# Editing an antibody against ribosomal protein S8

The target was the archaeal 30S ribosomal protein S8: MLHDPLADAISAVRNAEKAGKRECTIGKNSKMIREVLARMQETGYIEKFEVADTARGGKIKVLLSGKINDCKVIVPRYFVKKDEYEQWEKQFLPASGVGILLVSTSKGLASHRDVRGKLGGALVAYVY

The starting antibody Fv, numbered sequentially along each chain: VH: DVQLQESGPSLVKPSQTLSLTCSVTGDLSNLGRSSWIRKFPGNRLEYMGYVNFKGMTYYNPSLKSRISITRDTSKNQYYLDLNSVTTEDTATYYCANNGLEYWGQGTLVTVSA VL: DIVLTQSPATLSVTPGNSVSLSCRASQSVDTLFHWYQQKSHESPRLLIKYAGFSVSGIPSRFSGSGSGTDFTLSINSVETEDFGMYFCQQSFSLPYTFGGGTKLEIK

All structures and binding outcomes here were computed, not measured.

## Light-chain S91R

The S91R variant was predicted to associate with the target more readily than the starting design, which the model could not place with confidence. The longer, positive side chain in CDR-L3 formed a salt bridge with target E42, which may have helped anchor the antibody. This mutant became the template, the best design so far and the base for further edits.

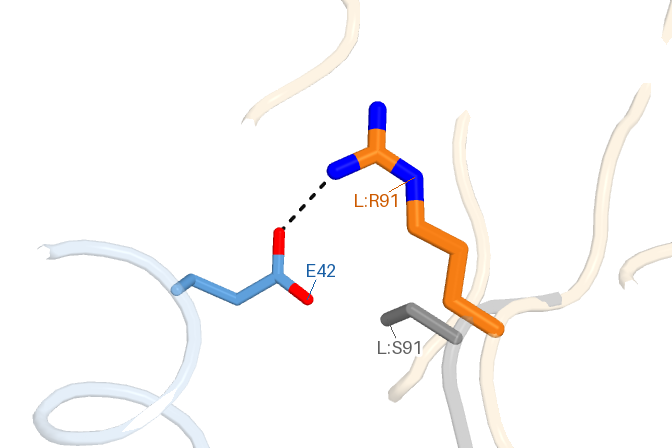
Light-chain S91R beside target E42, with the old side chain in gray, the new one in orange and target residues in blue. The close-ups each come from a single predicted structure, whose polar contacts are dashed; only those that persist from model to model count as bonds in the text.

## Heavy-chain N52V and light-chain D30T+L32I+Y96R

Our model suggested that these edits severely hindered recognition, leaving no reliable binding arrangement. In the template, heavy-chain N52 hydrogen-bonded to target E47. Light-chain D30 formed a salt bridge with target R34, while light-chain L32 rested against target A38 and light-chain Y96 grazed target Q41 and E42. Valine cannot offer that side-chain hydrogen bond and threonine lacks the charge, so either loss could have mattered. The template was kept.

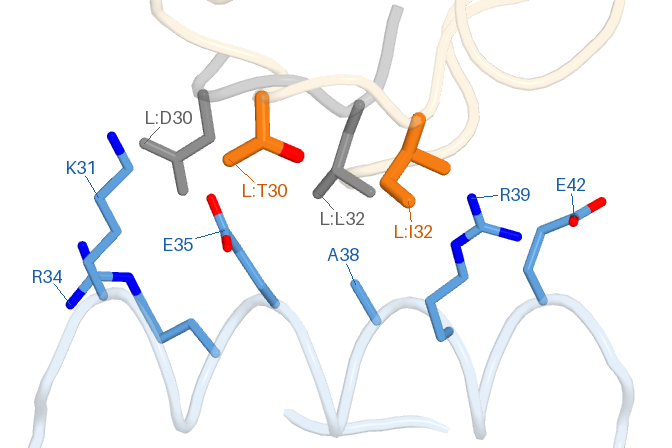
Light-chain D30T+L32I near target K31, R34, E35 and A38.

## Light-chain T31R+Y50W+G52Y+F53W

This mutant was expected to bind far less avidly than the template, and it had no dependable placement. Light-chain T31 had hydrogen-bonded to target E35. In CDR-L2, Y50 had lain against target R39 and E42, G52 had brushed target K107, and F53 had covered target K107 through A110 and V115. Every replacement was larger, so crowding was a plausible cause. None was retained.

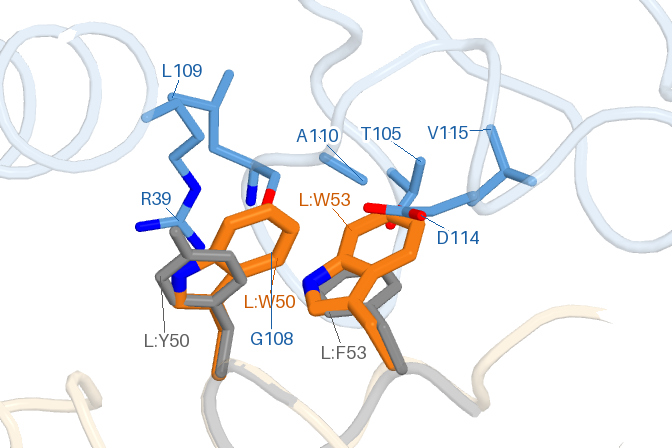
Light-chain Y50W+F53W laid onto the template's pose, near target R39, L109, A110 and V115.

## Heavy-chain K54R

The predicted outcome of K54R was no real change in binding. The CDR-H2 lysine had only skimmed target S65, whereas arginine leaned on it and hydrogen-bonded to the backbone of target L64 and S65. Hydrogen bonds also appeared from the heavy-chain L31 backbone to target K67 and from light-chain Y96 to target Q41. The extra contacts brought no clear benefit, and the template stayed.

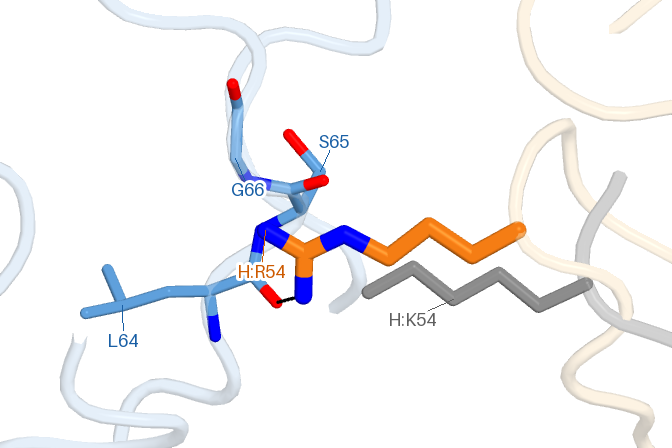
Heavy-chain K54R beside target L64, S65 and G66.

## Heavy-chain R33F+G99F and light-chain Y50N+F53Y

With these edits, we saw much looser predicted binding and no trustworthy complex. Heavy-chain R33 had held target E47 through a salt bridge and a backbone hydrogen bond, which phenylalanine's side chain cannot supply. Heavy-chain G99 had sat just within reach of target E42, perhaps without room for a ring. The light-chain edits shrank the residue against target R39 and E42 and added a hydroxyl near the greasy target L109 and V115. The mutant was dropped.

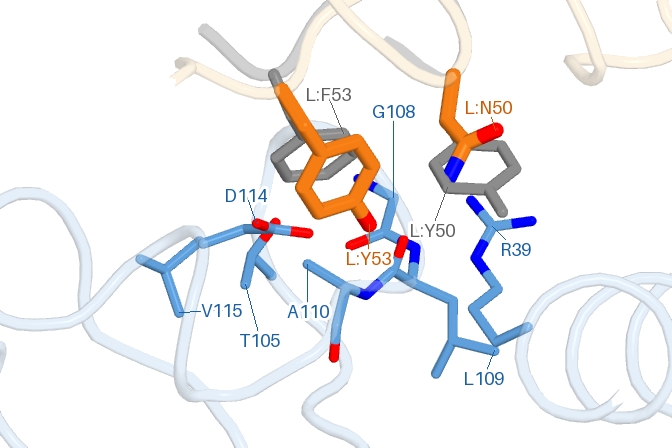
Light-chain Y50N+F53Y laid onto the template's pose, near target R39, L109, A110 and V115.

## Heavy-chain F53S+N98E and light-chain Y50E+V55D

The model said this combination greatly weakened the interface, and it could not settle on a pose. Heavy-chain F53 had rested on target S65 and K67, and light-chain V55 had grazed target K118. Heavy-chain N98 had hydrogen-bonded to the backbone of target E42, the glutamate that light-chain Y50 also touched. Turning both into glutamates probably set negative charges against each other. The template was unchanged.

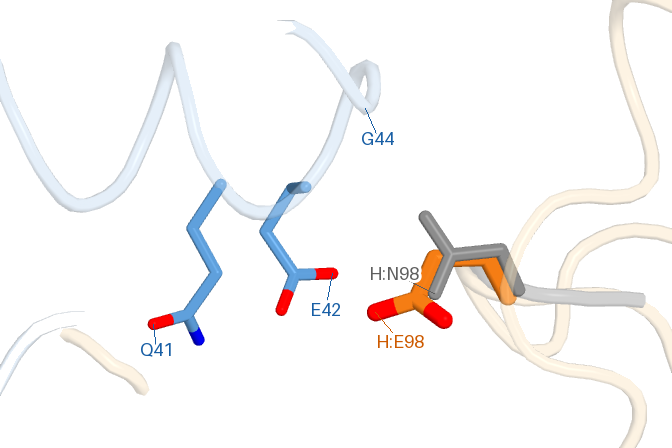
Heavy-chain N98E laid onto the template's pose, near target Q41, E42 and G44.

## Heavy-chain F53S+K54R+N98Q and light-chain T31S

This variant was predicted to associate far more readily than the template, and replaced it. In CDR-H3, the longer, neutral Q98 hydrogen-bonded to the backbone of target Q41 instead of E42, while lying against E42. Heavy-chain S53 gave up the ring's contacts and only brushed target K67, as heavy-chain R54 bonded to the backbone of target S65. Light-chain S31 preserved the hydrogen bond to target E35.

Since K54R alone had made little difference, the gain presumably needed at least one other edit, though none was isolated.

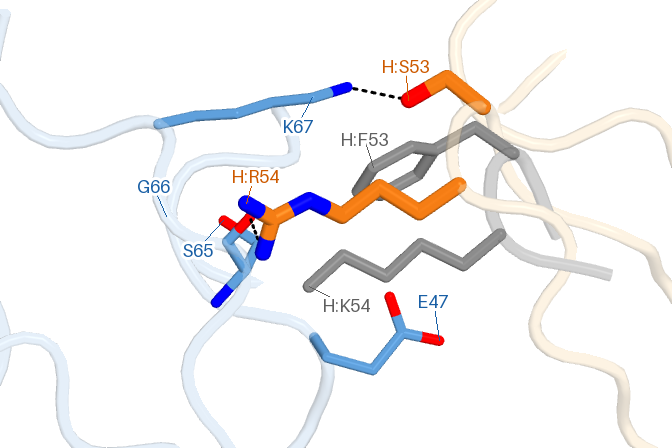
Heavy-chain F53S+K54R near target E47, S65, G66 and K67.

## Heavy-chain G99Y and light-chain F53R+R91H+Y96K

Our model suggested that this set badly hindered recognition, with no credible pose. Heavy-chain G99 and light-chain R91 had only faint contact with target E42 in the current template, as did light-chain Y96 with target Q41. The most extensive contact at stake was that of light-chain F53, where a charged arginine seemed a poor match for target L109, A110 and V115. The edits were discarded.

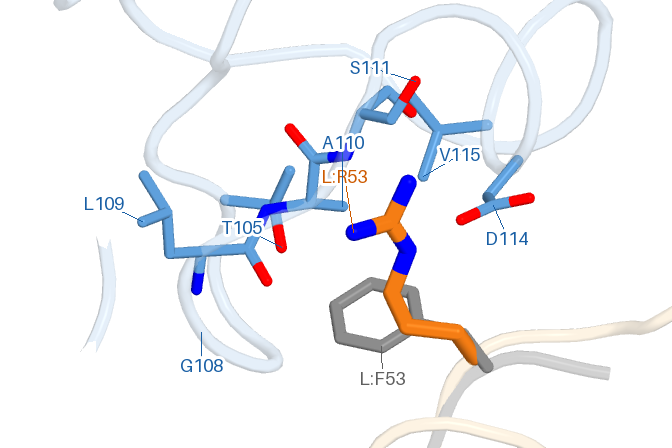
Light-chain F53R laid onto the template's pose, near target L109, A110, D114 and V115.

## Light-chain D30Q+L32V+Y50R+R91A

This mutant was expected to bind much less avidly than the template and could not be placed reliably. D30Q removed a charge uncomfortably near target E35, but also the partner for target R34. L32V shortened the side chain against target A38, and R91A removed a positive charge near target E42. Y50R put one beside target R39, possibly causing repulsion. The template stood.

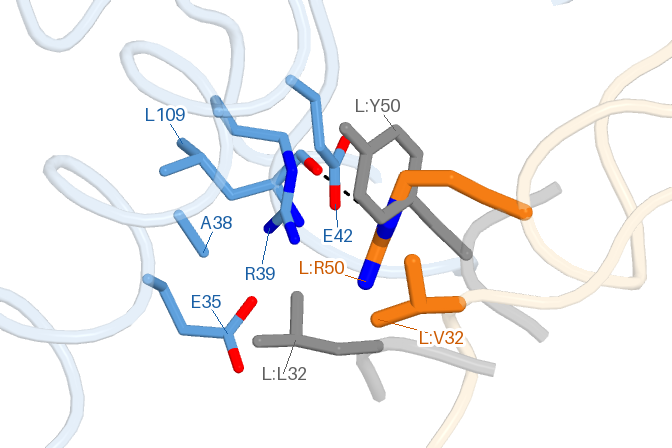
Light-chain L32V+Y50R near target E35, A38, R39 and E42.

## Heavy-chain R33Q+N52S+M56N and light-chain G52A

The computed outcome was a gain in binding, making this mutant the template. Heavy-chain Q33 surrendered the salt bridge and only skimmed target E47. However, heavy-chain S52 kept its position's hydrogen bond to that glutamate, and heavy-chain N56 added another, where methionine had leaned on target L63. Neutral hydrogen-bond donors apparently sufficed here.

Light-chain A52 sat more fully against target K107 than glycine had. Elsewhere, heavy-chain Q98 reached target G44 and light-chain Y50 bonded to the backbone of target A38, while light-chain S31 lost its bond to target E35. No single edit could be credited.

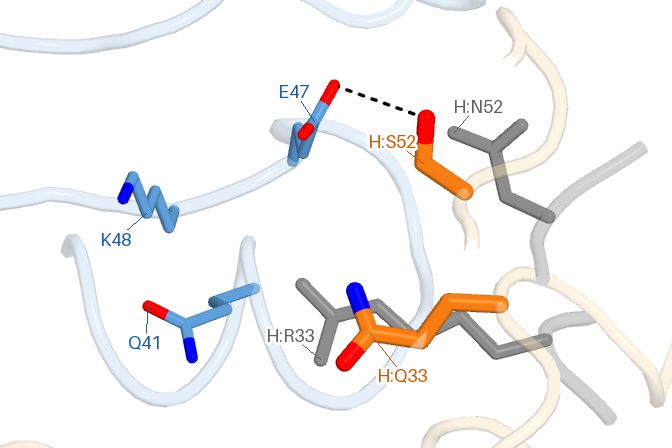
Heavy-chain R33Q+N52S near target Q41, E47 and K48.

## Heavy-chain Q33E+R54P and light-chain Y50K+V55I

Introducing these edits gave far looser predicted binding and no convincing complex. Heavy-chain Q33E placed an acid near target E47. Heavy-chain R54, despite sitting near the positive target R22, had hydrogen-bonded to the backbone of target L64 and S65, which proline's side chain cannot do. Light-chain Y50K removed a tyrosine bonded to target A38 and E42. Light-chain V55 had no steady contact, making it a less likely culprit. Nothing was carried forward.

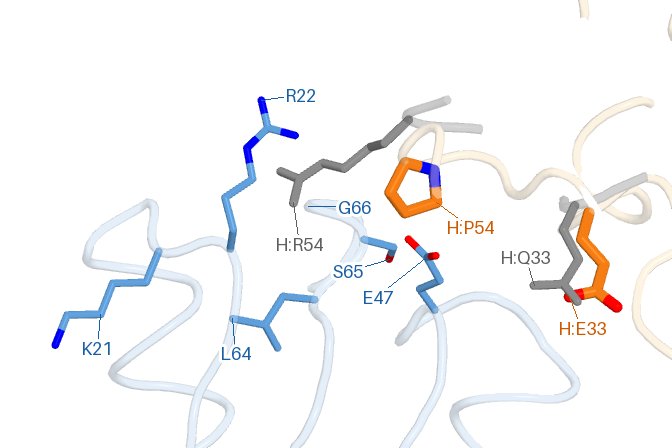
Heavy-chain Q33E+R54P laid onto the template's pose, near target R22, E47, L64 and S65.

## Heavy-chain N56S and light-chain Y50G+A52T+F53L

The model said these edits sharply weakened the interface, although a pose survived. Light-chain G50 merely grazed target R39, and light-chain L53 retained only target A110 from the patch phenylalanine had covered. Heavy-chain S56 still bonded to target E47, but heavy-chain S52 no longer did.

New hydrogen bonds, from light-chain T52 to the backbone of target K107 and heavy-chain Q98 to that of target I46 and E47, seemingly could not offset the lost aromatic surface. The template was retained.

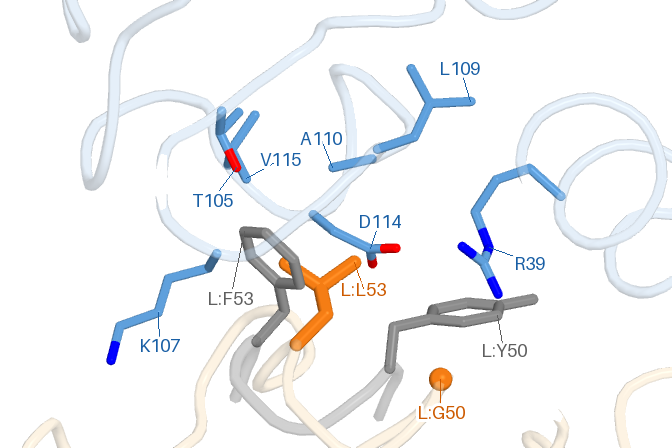
Light-chain Y50G+F53L near target R39, K107, L109, A110 and V115.

## Light-chain V55L

The V55L variant was predicted to associate about as readily as the template. Valine had no lasting target contact, and leucine only just reached target K118, while the neighboring light-chain S54 lost its hydrogen bond to that lysine. This CDR-L2 position appeared peripheral, and valine stayed.

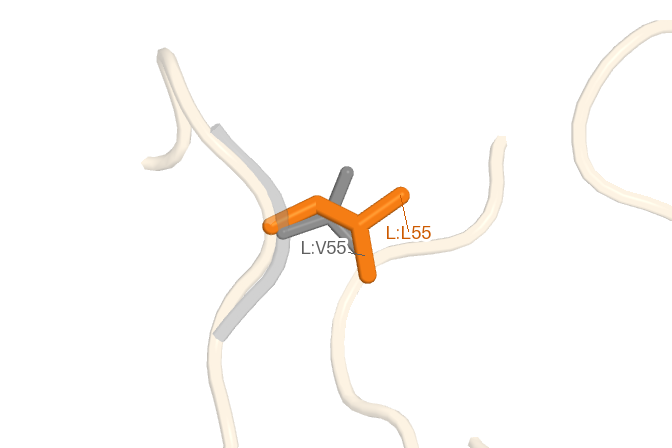
Light-chain V55L, with no target residue close enough to be drawn.

## Heavy-chain G32S+Q33E and light-chain K49G+Y50W

Our model suggested that this combination strongly hindered recognition, leaving the pose uncertain. Light-chain K49, a framework residue, had formed salt bridges with target E42 and D114, which glycine could not replace. Light-chain Y50W removed the hydroxyl from beside target A38 and E42. Heavy-chain G32 had only brushed target K67, while heavy-chain Q33E again risked repelling target E47. The mutant was set aside.

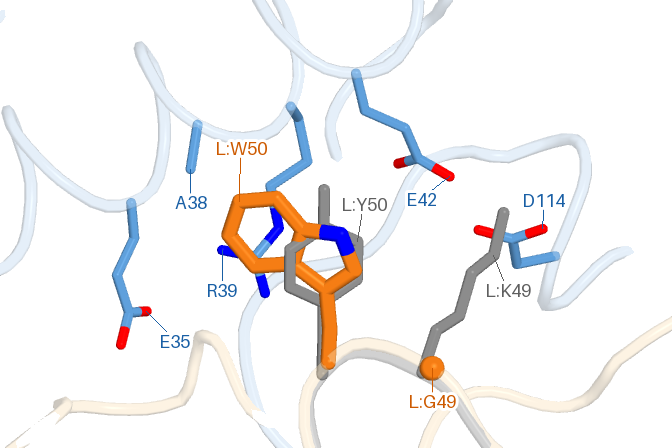
Light-chain K49G+Y50W laid onto the template's pose, near target A38, R39, E42 and D114.

## Heavy-chain S52D+S53P+R54Y and light-chain S54R

This mutant was expected to bind far less avidly than the template and lacked a reliable pose. Heavy-chain S52D put an acid where serine had bonded to target E47, and light-chain S54R put a base where serine had bonded to target K118. Both invited repulsion. Heavy-chain S53P stiffened the loop near target K67, and heavy-chain R54Y removed the arginine that had gripped the backbone of target L64 and S65. The template remained.

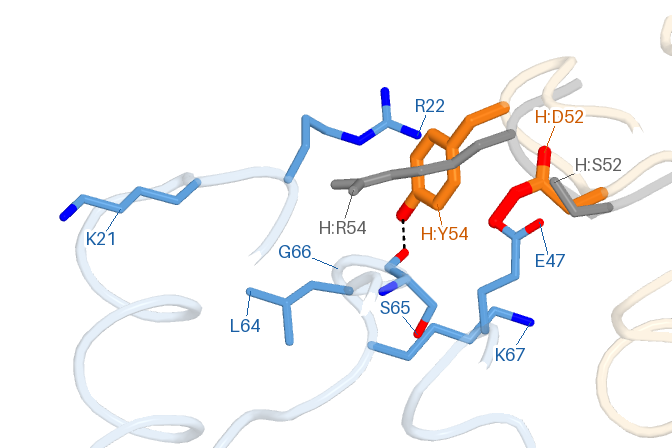
Heavy-chain S52D+R54Y near target R22, E47, L64 and S65.

## What the predictions favor against S8

The best design carried heavy-chain R33Q+N52S+F53S+K54R+M56N+N98Q and light-chain T31S+G52A+S91R. It had a confidently modelled interface and far better predicted binding than the start.

Its sequence: VH: DVQLQESGPSLVKPSQTLSLTCSVTGDLSNLGQSSWIRKFPGNRLEYMGYVSSRGNTYYNPSLKSRISITRDTSKNQYYLDLNSVTTEDTATYYCANQGLEYWGQGTLVTVSA VL: DIVLTQSPATLSVTPGNSVSLSCRASQSVDSLFHWYQQKSHESPRLLIKYAAFSVSGIPSRFSGSGSGTDFTLSINSVETEDFGMYFCQQRFSLPYTFGGGTKLEIK

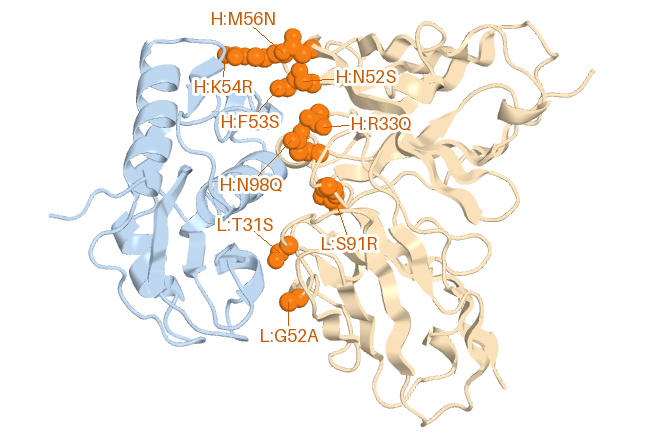
The final complex, with the target in pale blue, the antibody in pale orange and side chains that differ from the start as orange spheres.

On the light chain, the predictions favored tyrosine at 50 against target A38, R39 and E42, and phenylalanine at 53 over target K107 through A110 and V115. Every mutant that replaced either fared far worse, though always with other edits present. Light-chain K49 supplied a positive charge for target E42 and D114, and light-chain D30 a negative one for target R34. Light-chain L32 and A52 provided nonpolar contact with target A38 and K107. Light-chain R91 helped early, but was not among the final design's main contacts.

On the heavy chain, the favored side chains were neutral hydrogen-bond donors: Y50, S52 and N56 around target E47, and Q98 at the backbone of target Q41. Heavy-chain R54 added bonds to the backbone of target L64 and S65.

The predictions argued for avoiding acids beside target E42 and E47, shrinking or enlarging the light-chain aromatics at 50 and 53, and placing rings at heavy-chain G99. These cautions were inferred from combined edits, so each remained tentative on its own.